The starting design is a nanobody of 121 residues, modelled against an archaeal type II toxin-antitoxin system toxin of the RelE/ParE family.

Target: MYEIIFSRKAAKFISGLPKKYREKIKNILENLRENPYAYPYKKIKGEVNVYRIRIGRYRLLYEVDKKNGRIIVLKIDKRERVYE

Starting design: QVQLVESGGGLVQAGGSLRLSCAASGFTISGYNARWYRQAPGKEREWVAAIDYFFGTTYYADSVKGRFTISRDNAKNTVYLQMNSLKPEDTAVYYCNVIEGGEGRRVDDYWGQGTQVTVSA

The two are predicted to dock like this:
């Protein structure tokens, strides 16, 4: 089972989301702790053990650190951003 | 100065209870995952319990599950470990640790000095 660590940017973004989305993210992370590959993920090219999953209109980027037993939530953003 | 100070350790008989405190100064503990570790003489430091700063989800090592409870009091900037049904094998120095992800993939942590817990038969 993995410990969830939030980057400062990810934590700030989640805090600004509606309660319903925060609860959805909480449930997904609880499942990821048991199995980091539980959801349809895309592995990020050019990164070591970094994955992306879809959560409604958002995408969540996370790193799996097997050596230390951690999942680091790197970033959450909207799937379709106007200024990317 | 950033500091974590553990207290509440001591000598207790098997089956007894203790509550450890970890008081933070120089930073706000609620922005960090809080963890307890312990180290018995001649053994490696082992993880005991954790509380997630964002959702408050708690986790326990199998050896303490059902007996220990981690909690947080943000108004007092303090994390607690309630230890019930103590056994001689729980004898150790208990350390408080906090951890937060920094910018990007950096992970920053801080350790307390430890508090001795001794459980007699």
């Amino acid at each position: 089972m993995y410990e969830i660590i939030f980057s400062r940017k990810a934590a700030k973004f989640i805090s600004g989301l509606p309660k319903k989305y925060r609860e959805k993210i909480k449930n997904i992370l609880e499942n990821l702790r048991e199995n980091p590959y539980a959801y349809p993920y895309k592995k990020i090219k050019g990164e070591v053990n970094v994955y992306r999953i879809r959560i409604g209109r958002y995408r969540l980027l996370y790193e799996v650190d097997k050596k230390n037993g951690r999942i680091i939530v790197l970033k959450i953003d909207k799937r379709e951003r106007v200024y990317e | 100065q950033v500091q974590l100070v553990e207290s509440g350790g001591g000598l207790v008989q098997a089956g007894g209870s203790l509550r450890l405190s970890c008081a933070a100064s120089g930073f706000t503990i609620s922005g960090y995952n809080a963890r307890w570790y312990r180290q018995a003489p001649g053994k490696e430091r082992e993880w005991v319990a954790a509380i997630d700063y964002f959702f408050g989800t708690t986790y326990y090592a199998d050896s303490v599950k059902g007996r220990f409870t981690i909690s947080r009091d943000n108004a007092k900037n303090t994390v607690y470990l309630q230890m019930n049904s103590l056994k001689p094998e729980d004898t150790a120095v208990y350390y408080c640790n906090v951890i937060e992800g920094g910018e990007g993939r950096r992970v920053d942590d801080y350790w307390g000095q430890g508090t001795q817990v001794t459980v007699s038969a």

Numbering is sequential along each chain, with no antibody scheme. The binder's CDR1 meets the target strand at Glu3 and Ile4. CDR2 lies across target Phe6 and the neighbouring helices, while CDR3 runs past target Ile5 and Arg8 and reaches Glu47, Glu63 and Ile72.

All structures here are modelled, and every verdict on binding is a prediction computed from them, not a measurement. Each design mutates the incumbent, the best design so far, and is compared with it. Mutated residues are always the binder's.

## Design 1: positions 33 and 35

Q: Asn33 hydrogen-bonds to target Glu3 and the Ile4 backbone, while Arg35 forms a salt bridge with Glu3 and lies near Arg70. What follows from Asn33→Tyr and Arg35→Leu?

A: The design is inferior by the score. It has no reliable modelled pose, so new contacts are unknown. Removing both polar partners of Glu3 may be the cause.

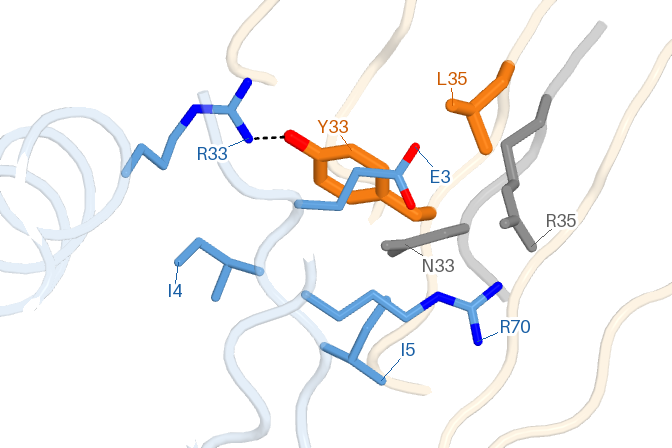
Asn33→Tyr and Arg35→Leu near Glu3, Ile4 and Arg70, with old side chains gray, new ones orange and target residues blue. Each close-up shows one of several predicted models, with close polar atoms joined by dashes; a bond that most other predictions lack is treated as absent in the text.

## Design 2: positions 52 and 103

Q: Asp52 forms a salt bridge with target Arg33, and Glu103 grazes target Arg8. How do Asp52→Glu and Glu103→Asp fare?

A: This is a better predicted binder, and it becomes the incumbent. The longer Glu52 trades the salt bridge for packing on target Phe6, while Asp103 stays marginal. Binder Phe54, Phe55 and Tyr59 gain contacts with target Ala11, Arg22 and Glu30, respectively. A snugger CDR2 may outweigh the hydrogen bonds lost at binder Tyr59 and Gly101.

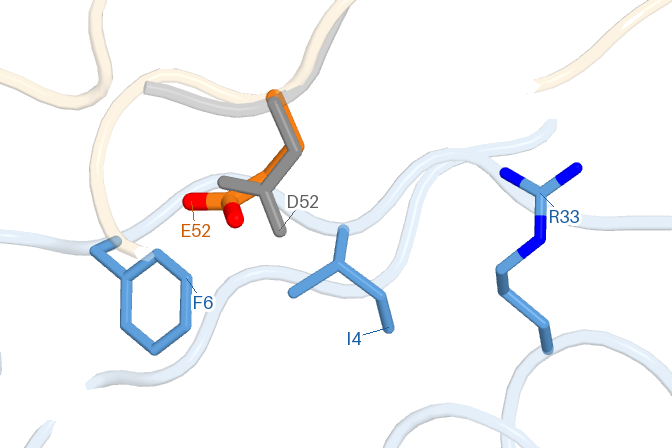
Asp52→Glu beside target Ile4, Phe6 and Arg33.

## Design 3: positions 52 and 102

Q: Glu52 rests on target Phe6, and Gly102 makes a backbone hydrogen bond with target Arg8. What do Glu52→Tyr and Gly102→Trp do?

A: They are predicted to be highly damaging, and no dependable pose emerges. Either ring could crowd a place where the chains run close together.

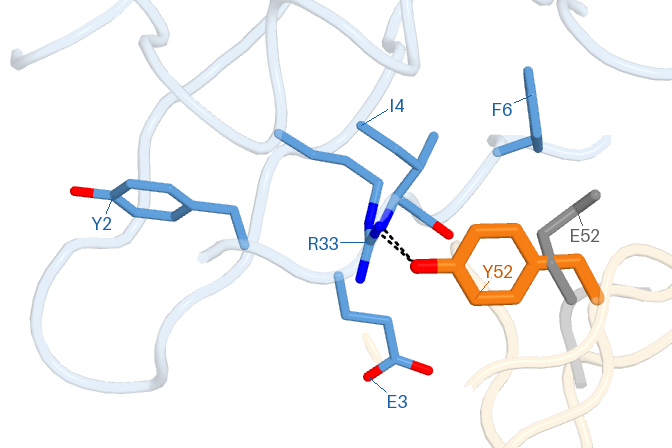
Glu52→Tyr near target Glu3, Phe6 and Arg33.

## Design 4: positions 53, 57 and 105

Q: Tyr53 lies against target Phe6, Thr57 brushes Lys26 and Glu30, and Arg105 forms salt bridges with Glu47 and Glu63. What comes of Tyr53→Phe, Thr57→Glu and Arg105→Asp?

A: The result is a poorer predicted binder. Phe53 adds contact with target Ala11 and Glu57 pairs with Lys26, but Asp105 has no lasting partner, and binder Tyr59 lets go of Glu30. The gains apparently cannot repay the losses.

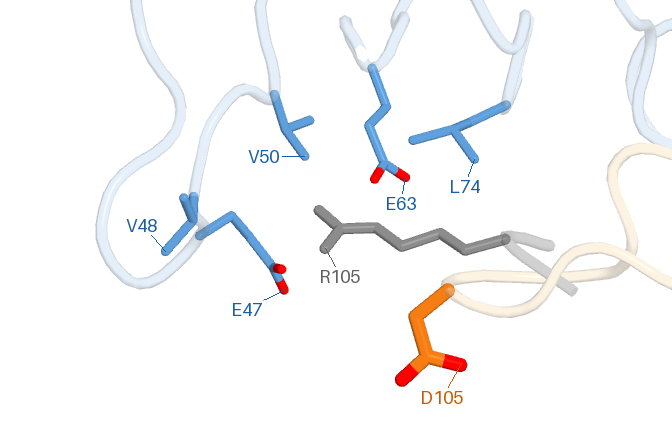
Arg105→Asp facing target Glu47, Glu63 and Leu74.

## Design 5: positions 57 and 101

Q: Thr57 skims target Lys26 and Glu30, and Gly101 skims Ile5 and Phe6. Do Thr57→Ser and Gly101→Ala matter?

A: The pair is predicted to be advantageous and is carried forward. Ser57 remains peripheral, Ala101 adds faint contact with target Ser7 and Ile72, and binder Arg105 settles onto Leu74. The added methyl may fill a small gap, but these contacts explain little.

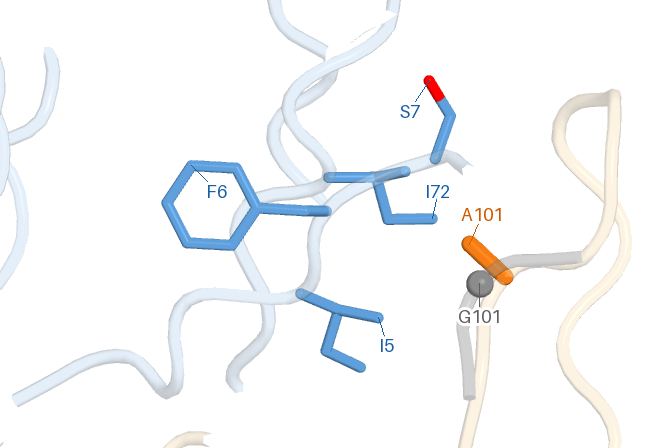
Gly101→Ala among target Ile5, Phe6, Ser7 and Ile72.

## Design 6: positions 52 and 105

Q: Glu52 contacts target Phe6, while Arg105 engages Glu47, Glu63, Leu74 and the Val48 backbone. What is the effect of Glu52→Asp and Arg105→Asn?

A: By the score, the design is far inferior. Asp52 hardly reaches Phe6, Asn105 keeps only Leu74, and binder Gly102 loses its bond to Arg8. Both side chains shorten, probably weakening two parts of the interface at once.

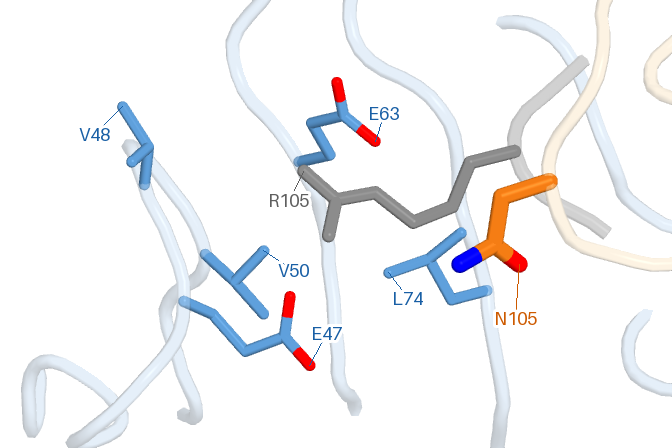
Arg105→Asn with target Glu47, Val48, Glu63 and Leu74.

## Design 7: positions 53 and 59

Q: Tyr53 sits on target Phe6, and Tyr59 lies against Glu30 and Arg33, hydrogen-bonding to Glu30. Where do Tyr53→Phe and Tyr59→Asp lead?

A: They give a much poorer predicted binder. Phe53 keeps Phe6, but Asp59 disengages, and binder Phe54 exchanges target Ala11 for Ile25, Lys26 and Leu29. Losing the ring at 59 may let CDR2 slip.

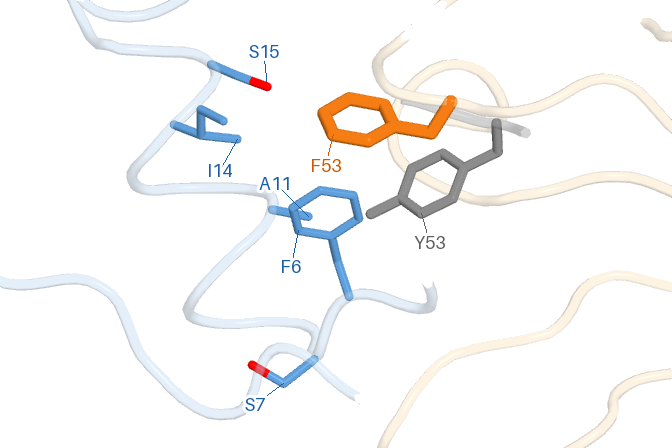
Tyr53→Phe near target Phe6, Ala11 and Ile14.

## Design 8: positions 54, 55 and 100

Q: Phe54 covers target Phe6, Ala11, Ile14 and Ser15, Phe55 contacts Phe6, Arg22 and Lys26, and Glu100 grazes Ile5. What happens with Phe54→Val, Phe55→Tyr and Glu100→Gly?

A: This design is superior by the score and takes over as incumbent. Val54 retains all but Ser15, Tyr55 adds hydrogen bonds to the Arg22 and Lys26 backbones, and Gly100 stays marginal. Binder Tyr53 gains packing on Ala11 and a bond to the Phe6 backbone. A smaller residue at 54 may let both tyrosines seat better, although no mutation is tested alone.

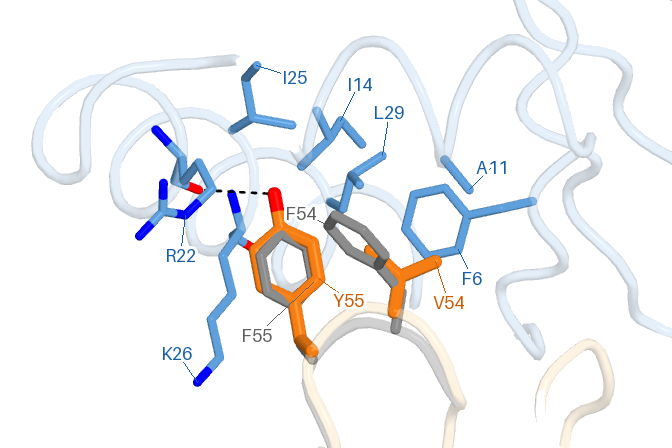
Phe54→Val and Phe55→Tyr against target Phe6, Ile14, Arg22 and Lys26.

## Design 9: positions 59 and 105

Q: Tyr59 spans target Glu30 and Arg33, and Arg105 bridges Glu47 and Glu63. How does the design respond to Tyr59→Ser and Arg105→Asp?

A: It is a poorer predicted binder. Ser59 only brushes Arg33, and Asp105 puts negative charge near Glu63. Lost ring packing and lost salt bridges probably both contribute.

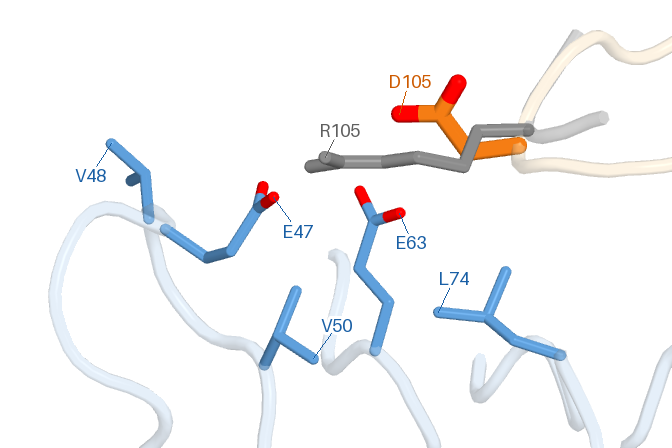
Arg105→Asp near target Glu47, Val50 and Glu63.

## Design 10: positions 59 and 107

Q: Tyr59 hydrogen-bonds to target Glu30 and leans on Arg33, while Val107 contacts Ile72. What do Tyr59→Arg and Val107→Ile bring?

A: Together they are predicted to be damaging. Ile107 adds target Ile5, but Arg59 loses Glu30 and lies against the like-charged Arg33, a plausible penalty. Binder Tyr53 also loses its backbone bond to Phe6.

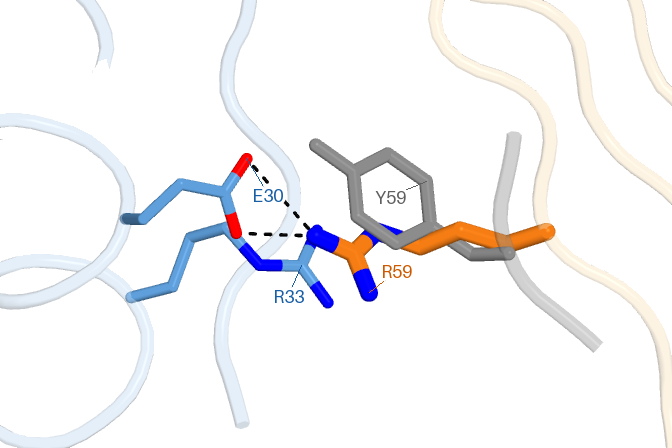
Tyr59→Arg beside target Glu30 and Arg33.

## Design 11: positions 33 and 53

Q: Asn33 bonds to target Glu3 and Ile4, and Tyr53 bonds to the Phe6 backbone while covering Phe6 and Ala11. How do Asn33→Tyr and Tyr53→Gln compare?

A: The design is markedly inferior by the score. Tyr33 packs against Glu3 and Ile5 without those hydrogen bonds, and Gln53 keeps Phe6 but loses Ala11. The target's strand seems to suit a small polar partner at 33, though the lost ring at 53 may also count.

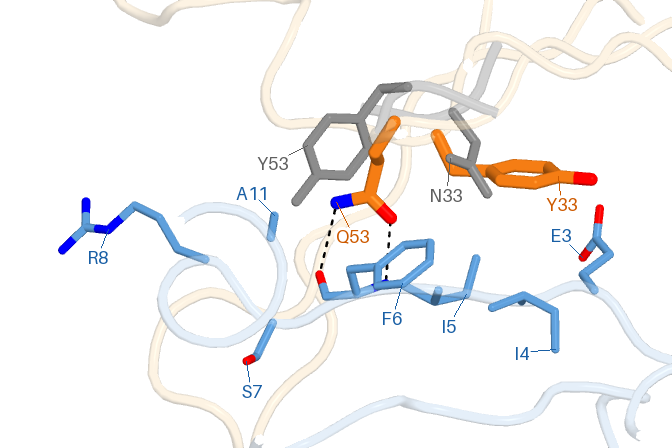
Asn33→Tyr and Tyr53→Gln along target Glu3, Ile4, Phe6 and Ala11.

## Design 12: positions 33, 52 and 105

Q: Asn33 holds target Glu3 and Ile4, Glu52 meets Phe6, and Arg105 reaches Glu47, Glu63 and Leu74. What results from Asn33→Ala, Glu52→Val and Arg105→Pro?

A: The changes are predicted to be severely damaging, and the binder's placement becomes uncertain. Each CDR loses a polar side chain, so the blame cannot be apportioned.

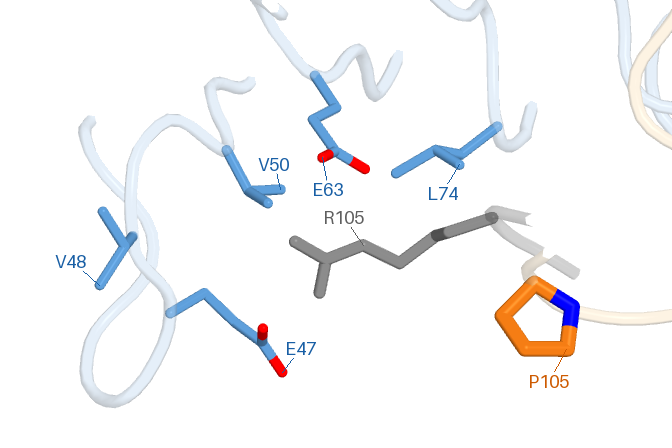
Arg105→Pro with target Glu47, Glu63 and Leu74.

## Design 13: positions 54, 55 and 102

Q: Val54 contacts target Phe6, Ala11 and Ile14, Tyr55 engages Phe6, Arg22 and Lys26, and Gly102 bonds to Arg8. What about Val54→Arg, Tyr55→Arg and Gly102→Asn?

A: A far poorer predicted binder results, with no trustworthy pose. Arginines probably suit neither the hydrophobic patch nor its positively charged rim, and replacing glycine may strain CDR3.

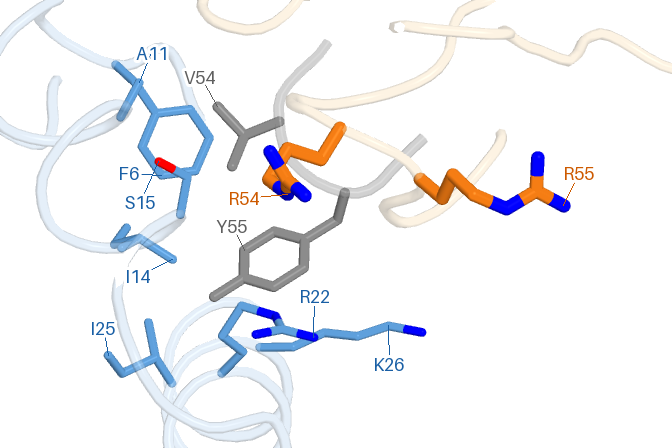
Val54→Arg and Tyr55→Arg near target Phe6, Ile14, Arg22 and Lys26.

## Design 14: positions 57 and 105

Q: Ser57 lightly contacts target Lys26 and Glu30, and Arg105 pairs with Glu47 and Glu63 beside Leu74. What follows from Ser57→Gly and Arg105→Tyr?

A: The design is greatly inferior by the score. Gly57 loses contact and Tyr105 merely grazes Leu74. Binder Glu52 leaves Phe6 for Arg33 and Ile4, coming near Glu3. An uncharged ring likely cannot replace arginine at the acidic patch.

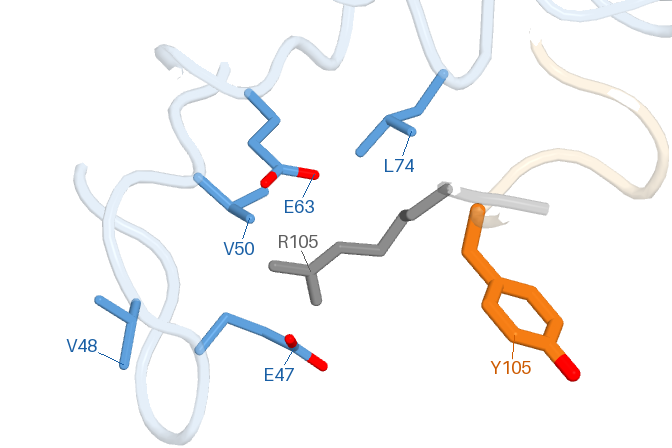
Arg105→Tyr facing target Glu47, Glu63 and Leu74.

## Design 15: positions 55 and 59

Q: Tyr55 rests on target Phe6, Arg22 and Lys26, and Tyr59 on Glu30 and Arg33. How do Tyr55→Gln and Tyr59→Gly perform?

A: They are predicted to be strongly damaging. Gln55 bonds with Lys26 and Glu30 but abandons Phe6 and Arg22, and Gly59 makes no lasting contact. Binder Glu52 again swaps Phe6 for Arg33. New polar contacts seem a poor substitute for the aromatic packing.

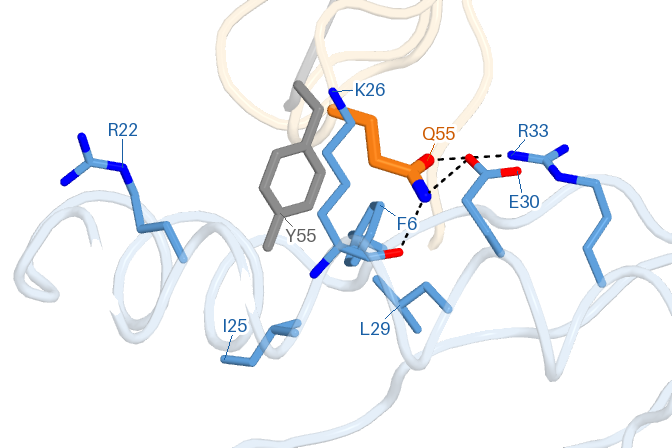
Tyr55→Gln among target Phe6, Arg22, Lys26 and Glu30.

## Design 16: positions 54 and 107

Q: Val54 nestles against target Phe6, Ala11 and Ile14, and Val107 against Ile72. What changes with Val54→Leu and Val107→Trp?

A: This is a poorer predicted binder. Leu54 keeps the same partners, and Trp107 adds target Ile5 and Arg70. The contacts do not explain the decline, though extra bulk may fit less comfortably.

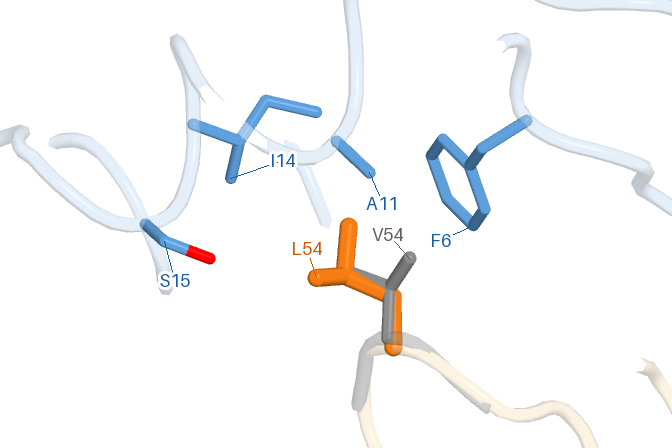
Val54→Leu against target Phe6, Ala11 and Ile14.

## Design 17: positions 55, 59 and 104

Q: Tyr55 hydrogen-bonds to the target backbone at Arg22 and Lys26, Tyr59 bonds to Glu30, and Gly104 has no regular partner. What comes of Tyr55→Phe, Tyr59→Arg and Gly104→Leu?

A: The combination is far inferior by the score. Phe55 gains target Ile14 and Ile25 but loses the hydrogen bonds. Arg59 pairs with Glu30 yet still abuts Arg33, and Leu104 finds no partner. The missing hydroxyl, charge repulsion or a less flexible CDR3 could each contribute.

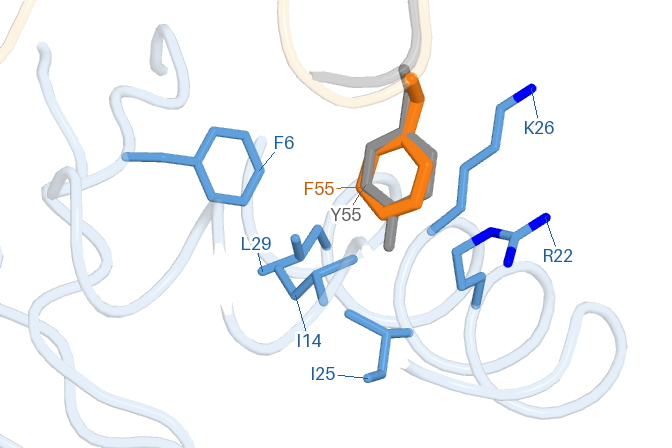
Tyr55→Phe near target Ile14, Arg22, Ile25 and Lys26.

## Design 18: positions 35, 59 and 100

Q: Arg35 pairs with target Glu3, Tyr59 covers Glu30 and Arg33, and Gly100 skims Ile5. What do Arg35→Lys, Tyr59→Val and Gly100→Pro do?

A: They are predicted to be very damaging, leaving no credible pose. Lysine keeps the charge but not arginine's hydrogen-bonding geometry, valine lacks the ring's reach, and proline constrains the loop. Any of these might be responsible.

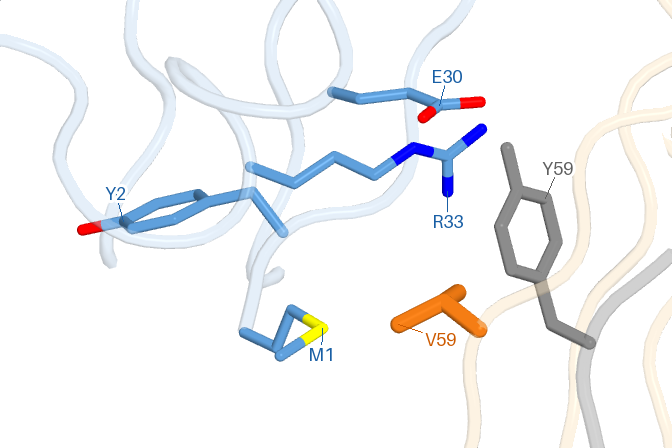
Tyr59→Val near target Glu30 and Arg33.

## The overall best

Design 8 is the best, a far better predicted binder than the start, with a confidently modelled interface. It carries Asp52→Glu, Phe54→Val, Phe55→Tyr, Thr57→Ser, Glu100→Gly, Gly101→Ala and Glu103→Asp.

Final design: QVQLVESGGGLVQAGGSLRLSCAASGFTISGYNARWYRQAPGKEREWVAAIEYVYGSTYYADSVKGRFTISRDNAKNTVYLQMNSLKPEDTAVYYCNVIGAGDGRRVDDYWGQGTQVTVSA

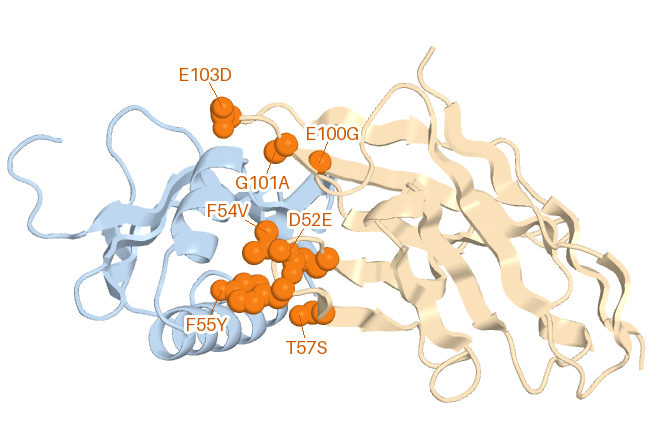
The whole final complex, with the target pale blue, the binder pale orange and side chains that differ from the start as orange spheres.

## What this target wants

Because mutations always came in groups, preferences at single positions are inferences. The predictions favor a CDR2 gathered around target Phe6: glutamate at 52, a compact valine at 54, and tyrosines at 53 and 55 that both pack and hydrogen-bond to the target backbone. Binder Tyr59 extends this surface to target Glu30 and Arg33.

On either side, they favor polar anchors, with binder Asn33 and Arg35 at target Glu3, and binder Arg105 at target Glu47 and Glu63. In CDR3, Ile99 and Val107 supply hydrophobic contact with target Ile5 and Ile72, and small residues at 100 to 102 appear to suit the close approach to target Arg8.

The predictions disfavor designs that replace Tyr59 or Arg105, remove the hydrogen bonds of Asn33, put arginines at 54 and 55, or add bulk at 102 or 107. An extra salt bridge or a wider contact does not by itself make a better predicted binder.